Scientist: The target is a flavin reductase like domain-containing protein from Bacillota: MAFRKISISELSFNPFDKIGKQWMLLTGGDSSSFNTMTASWGQLGVLWNKDVFTCYIRPNRYTYGFIEKGECFTASFFGEEFRQALSFCGSNSGRDCDKVKEAGLTPAEIGGCMAFEEAELVLVCRKLYSYDLQESGFLTDDGIPEKFFSKDPYHRAYISEITGVYVKE

The starting antibody Fv, numbered sequentially along its heavy (H:) and light (L:) chains, is: VH: QVQLVQSGAEVVKPGASVKVSCKASGYTLSEFIIHWVRQAPGQGLEWIGSIIDFLDLTNYAQKFQGRATLTVDTSISTAYMELSRLRSDDTAVYYCTRVVFVGMNITLVWGKGTTVTVSS VL: DIVMTQTPLSLSVTPGQPASISCKSSQSLYYEGGYYYLSWYLQKPGQSPQSLIYKASNRLSGVPDRFSGSGSGTDFTLKISRVEAEDVGVYYCGQIPADGSTFGSGTKVEIK

All structures and binding effects here are computed predictions, not measurements.

Tell me whether the L:Y30F/L:Y31W design gains or loses affinity for the target.

Colleague: Neither; predicted affinity is about the same, so the starting design remains the parent. Both CDR-L1 tyrosines only graze the target's E81. L:F30 makes no lasting contact, and L:W31 just brushes E81 and Q84, so exchanging these rings seems to add little.

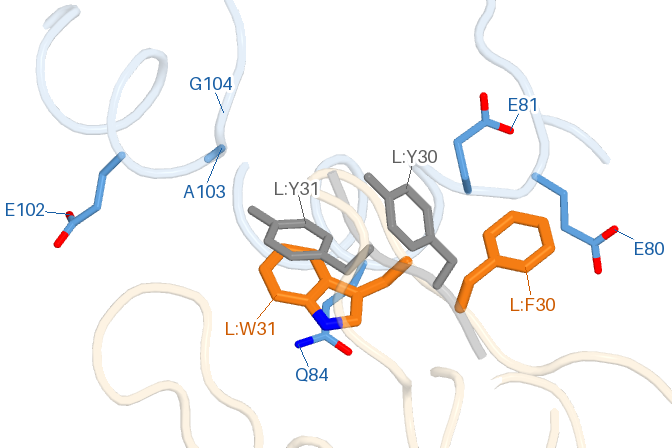
L:Y30F/L:Y31W near target E81 and Q84, with old side chains gray, new ones orange and target residues blue. Throughout, dashed lines are the polar contacts of just the one model drawn; the text counts only contacts that most of the models share.

Scientist: Would L:Y37K hurt the binder's grip?

Colleague: No, predicted binding holds about steady, and the parent stays. This CDR-L1 tyrosine rests against the target's Q84, while lysine only skims E80, R83 and Q84. The ring's contact appears dispensable.

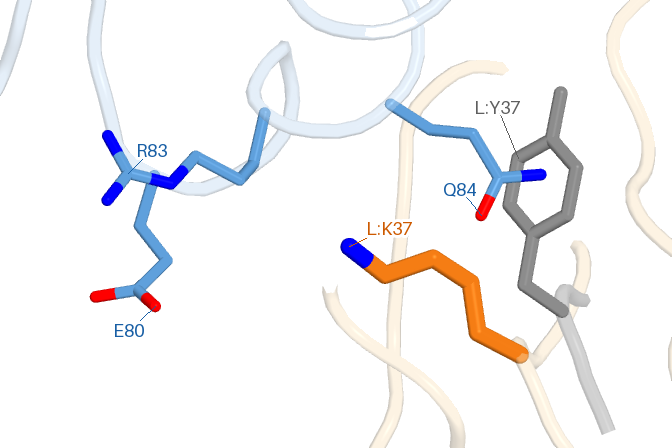
L:Y37K beside target E80, R83 and Q84.

Scientist: Is H:F32L/H:F54V worse at binding than the parent?

Colleague: Yes, it is predicted to be far worse, and is dropped. H:F32 in CDR-H1 has no stable target contact, but H:F54 in CDR-H2 lies against the target's T38, S87, G90 and S91, its backbone hydrogen-bonding to R61. The design cannot be placed reliably on the target. Valine may be too small to replace that ring, though H:F32L could also disturb its own loop.

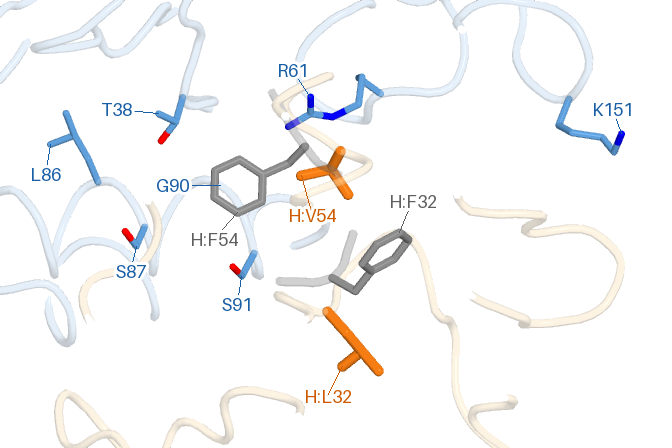
H:F32L/H:F54V with target T38, R61, S87, G90 and S91.

Scientist: Should H:E31T/H:L55V be avoided?

Colleague: Yes, predicted binding drops. In CDR-H1, H:E31 hydrogen-bonds to the target's S93, whereas threonine bonds to the backbone of G90. In CDR-H2, valine keeps leucine's contacts with target W23, T38, A39 and S40 and adds a backbone hydrogen bond to S40. The shorter side chain may fit less snugly, but the contacts don't clearly explain the loss.

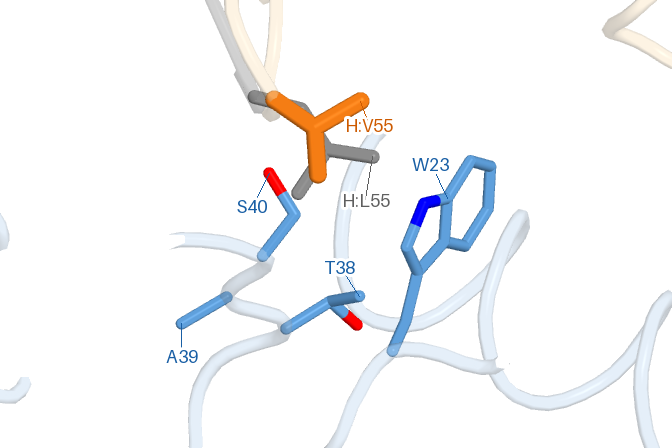
H:L55V against target W23, T38, A39 and S40.

Scientist: Does H:G103L weaken or strengthen binding?

Colleague: Neither; the prediction is about level, and the parent is kept. This CDR-H3 glycine grazes the target's F88 and E102, and leucine merely grazes F88 and K99. L:Y31 settles against target E81 and Q84 while H:M104 leaves A85, perhaps an even trade.

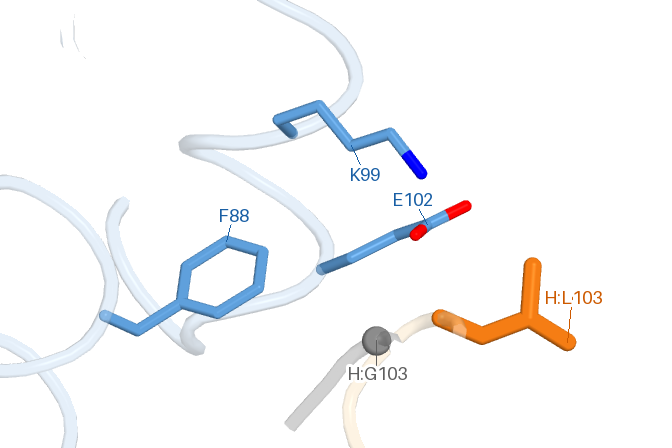
H:G103L near target F88, K99 and E102.

Scientist: Tell me whether H:L55W/H:M104Y gains or loses affinity.

Colleague: It loses a great deal of predicted affinity and is set aside. H:L55 nestles against the target's W23 and the T38–S40 stretch, while H:M104 in CDR-H3 lies across target Q84, A85, F88, E102 and A103. With both replaced, no dependable binding arrangement emerges. Large, rigid rings may overfill either site.

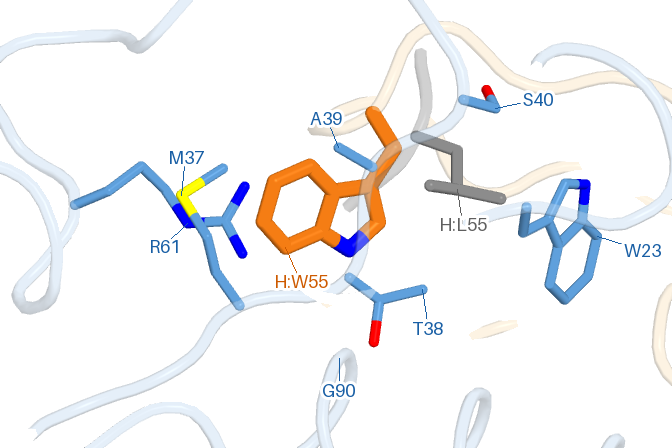
H:L55W, laid onto the parent's pose, with target W23, T38, A39 and S40.

Scientist: Would H:I106Q/L:Y31Q hurt the grip?

Colleague: No, it is predicted to improve it, and this design becomes the parent. In CDR-H3, isoleucine simply leans on the target's Q84, but glutamine hydrogen-bonds to it. L:Q31 goes well beyond tyrosine's glancing contact, bonding to the backbone of target E80, R83 and Q84 and lying against E81 and Q84. L:E32 also gains a backbone-to-backbone bond with E81. Amides both donate and accept hydrogen bonds, which probably suits this polar patch, although the two replacements share the credit.

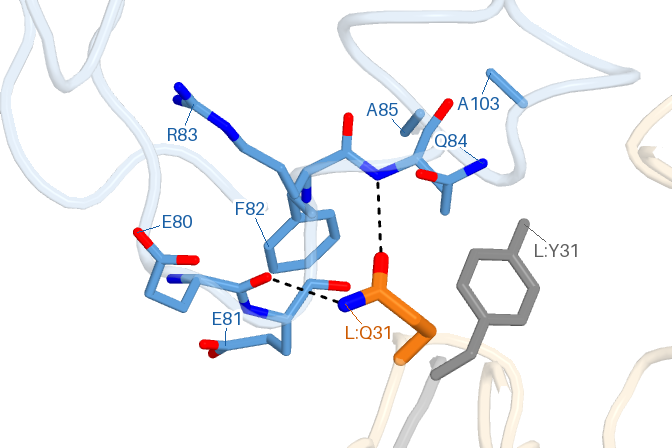
L:Y31Q with target E80, E81, R83 and Q84.

Scientist: Is L:Q31K/L:E32V worse than the parent?

Colleague: Yes, far worse in the prediction, so neither is kept. Lysine gives up glutamine's hydrogen bonds and only brushes the target's E81. Valine still meets target F82 but lacks the backbone bond to E81, and H:M104 slips off Q84. Lysine cannot accept hydrogen bonds as an amide does, and a new bond from L:Y30 to target E80 apparently cannot compensate.

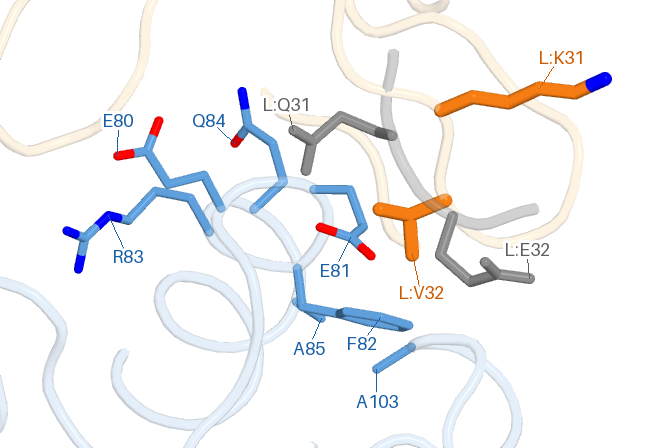
L:Q31K/L:E32V along target E80 to Q84.

Scientist: Should H:F54H/H:D56E be avoided?

Colleague: Yes, predicted binding falls sharply. Histidine stays against the target's G90 and S91 and bonds to the G90 backbone, but loses T38, S87 and R61. Next along in CDR-H2, glutamate preserves aspartate's packing against target W41 and F148 and its salt bridge with R58. It also escapes the like-charged D152 and bonds to H155. That makes the smaller, more polar ring the likelier culprit, though it is not isolated.

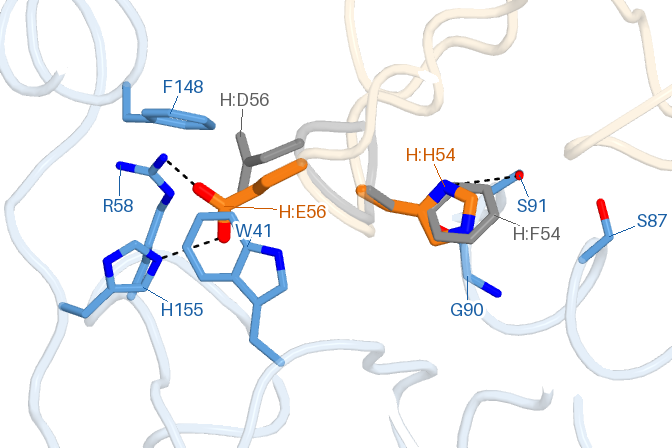
H:F54H/H:D56E with target W41, R58, G90, S91, F148 and H155.

Scientist: Does H:Q106N/L:E32L weaken or strengthen binding?

Colleague: It is predicted to weaken it, so the parent stands. Asparagine, one carbon shorter than glutamine, loses the hydrogen bond to the target's Q84. Leucine retains glutamate's contacts with target E81 and F82 and adds G104. The shortened reach at H:106 is the more plausible cause.

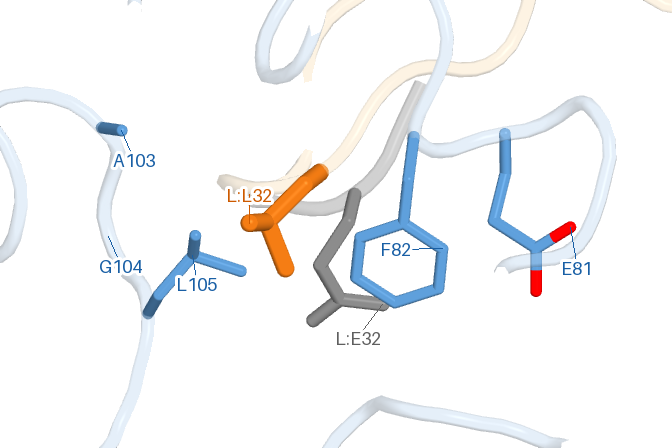
L:E32L beside target E81, F82 and G104.

Scientist: Tell me whether H:F54K/H:F101Q gains or loses affinity.

Colleague: It loses heavily in the prediction and is discarded. H:F101 in CDR-H3 covers the target's S87, F88 and S91, on the same helical surface that H:F54 touches. With flexible polar side chains in their place, the model finds no trustworthy placement. That surface probably wants broad, nonpolar faces.

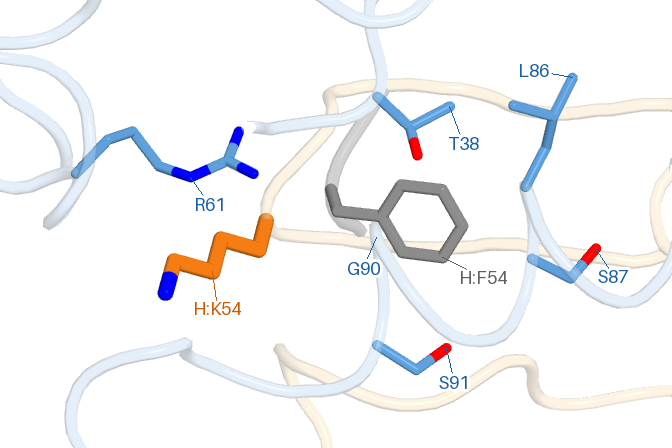
H:F54K, laid onto the parent's pose, with target T38, R61, S87, G90 and S91.

Scientist: Would L:P97Y hurt the grip?

Colleague: No, it improves predicted binding and joins the parent. The CDR-L3 proline scarcely reaches the target's Q84, whereas tyrosine packs against it. Farther away, framework residue H:S75 gains contact with target K151. The longer aromatic side chain likely fills space that proline leaves open.

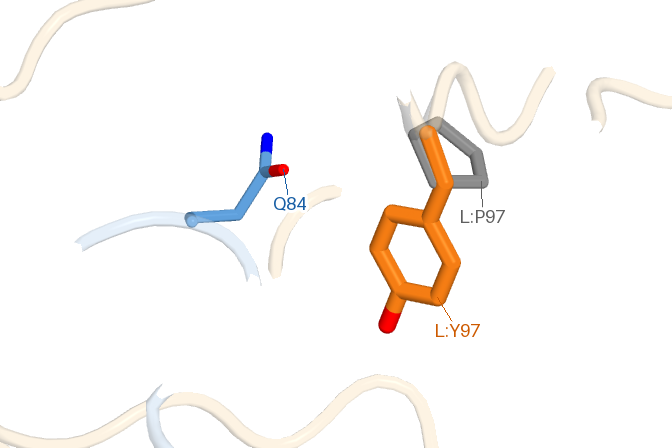
L:P97Y next to target Q84.

Scientist: Is L:G33K worse than the parent?

Colleague: Yes, it is predicted to be worse, and the glycine stays. That CDR-L1 residue has no persistent target contact, while lysine meets the target's G104 and forms a salt bridge with E118. However, L:Q31 loses its bond to the target's R83 backbone and its packing on Q84. Glycine may permit a loop shape worth more than the added charge pair.

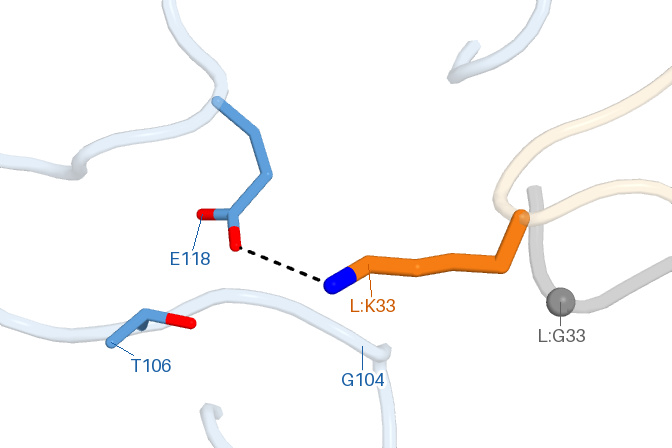
L:G33K with target G104 and E118.

Scientist: Should L:E32W/L:G100Q be avoided?

Colleague: No, it boosts predicted binding, and both replacements enter the parent. Tryptophan keeps glutamate's contacts with the target's E81 and F82, extends to E118 and hydrogen-bonds to the G104 backbone, although H:F101 loses S91. An indole offers a broad face plus a hydrogen-bond donor, and it removes a negative charge from an acidic neighborhood. L:100 in CDR-L3 makes no stable contact as glycine or glutamine, so tryptophan is the likelier contributor, though it is not tried alone.

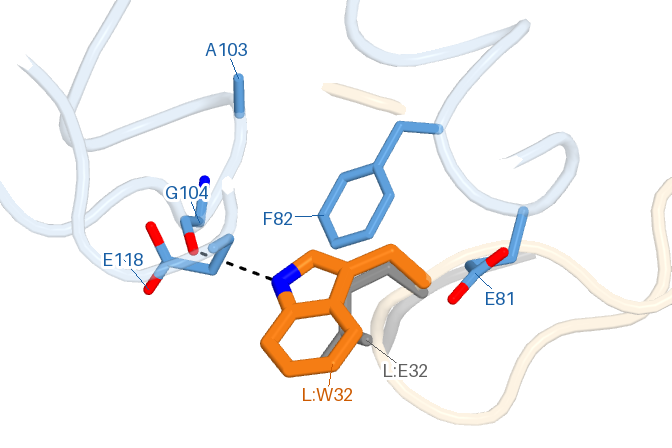
L:E32W with target E81, F82, G104 and E118.

Scientist: Does H:L55Q weaken or strengthen binding?

Colleague: It weakens predicted binding greatly and is not kept. Glutamine still touches the target's W23 and S40 but loses the strand residues T38 and A39, and gains elsewhere, including a salt bridge from L:D99 to target R83, don't make up for it. This lone replacement suggests the site needs a nonpolar side chain, and the valine and tryptophan designs hint that leucine's size matters too.

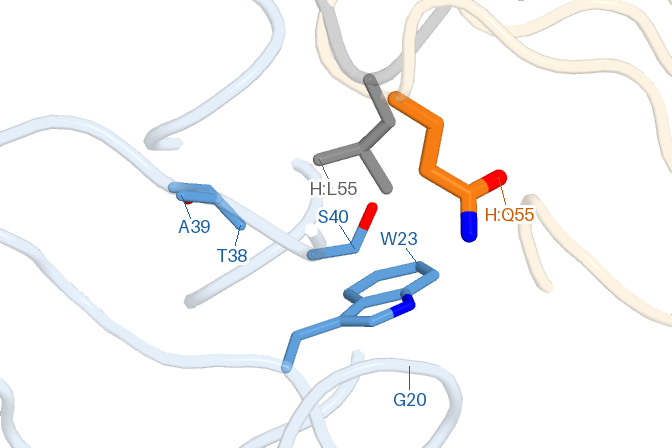
H:L55Q near target W23, T38, A39 and S40.

Scientist: Tell me whether L:Y30R gains or loses affinity.

Colleague: Neither; predicted affinity barely moves, and the parent is unchanged. Tyrosine by now rests on the target's E81, and arginine only grazes it, forming no salt bridge despite the opposite charge. As with phenylalanine earlier, the position seems tolerant.

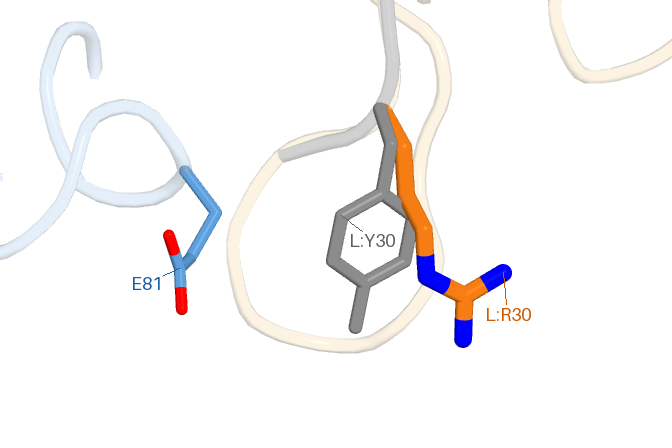
L:Y30R near target E81.

Scientist: Would L:Q31H/L:Y97E hurt the grip?

Colleague: Yes, it is predicted to weaken binding severely. Histidine loses glutamine's bonds to the target backbone and just skims E81. Glutamate trades tyrosine's packing against target R83 and Q84 for a hydrogen bond to Q84. L:W32 also loses its bonds to target E81 and G104, so L:Q31 may help hold the whole loop in place, though either replacement could contribute.

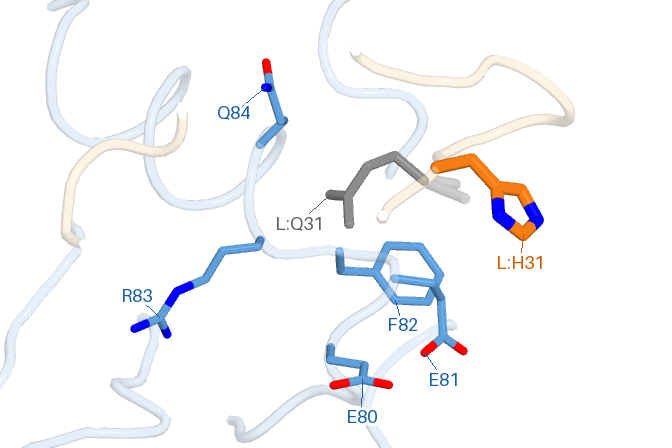
L:Q31H beside target E80 to Q84.

Scientist: Which design is best overall?

Colleague: The last parent, carrying H:I106Q/L:Y31Q/L:E32W/L:P97Y/L:G100Q. It is predicted to bind far better than the start, with a confidently modelled interface: VH: QVQLVQSGAEVVKPGASVKVSCKASGYTLSEFIIHWVRQAPGQGLEWIGSIIDFLDLTNYAQKFQGRATLTVDTSISTAYMELSRLRSDDTAVYYCTRVVFVGMNQTLVWGKGTTVTVSS VL: DIVMTQTPLSLSVTPGQPASISCKSSQSLYQWGGYYYLSWYLQKPGQSPQSLIYKASNRLSGVPDRFSGSGSGTDFTLKISRVEAEDVGVYYCGQIYADQSTFGSGTKVEIK

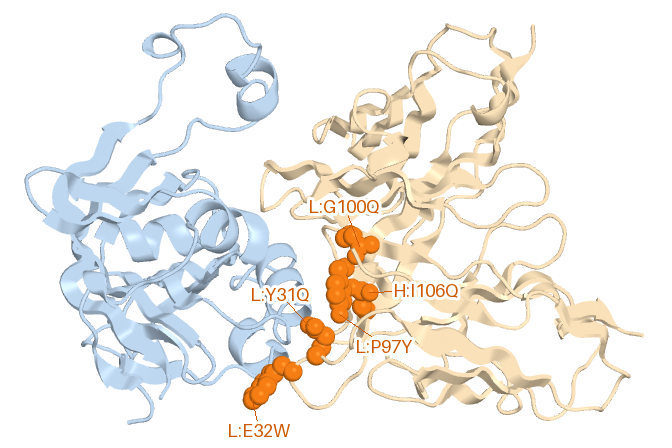
The final complex, with the target pale blue, the binder pale orange and side chains that differ from the start as orange spheres.

Scientist: What does this target want from a binder?

Colleague: The predictions favor a nonpolar heavy-chain core: leucine at H:55 against the target's W23 and T38–S40, phenylalanines at H:54 and H:101 on the S87–S91 surface, and methionine at H:104 by F88. Beside it, acidic H:56 pairs with target R58. Around the target's E80–Q84, they favor glutamines at L:31 and H:106 for hydrogen bonding, tyrosine at L:97 for packing, and tryptophan at L:32 reaching toward G104 and E118. Only H:L55 and L:Y97 among these are supported by single replacements.

L:30, L:37 and H:103 tolerate the replacements tried. The predictions argue against shrinking, enlarging or adding polarity to the core, replacing L:Q31, shortening H:Q106, or giving up L:G33 for a salt bridge that unsettles neighboring contacts.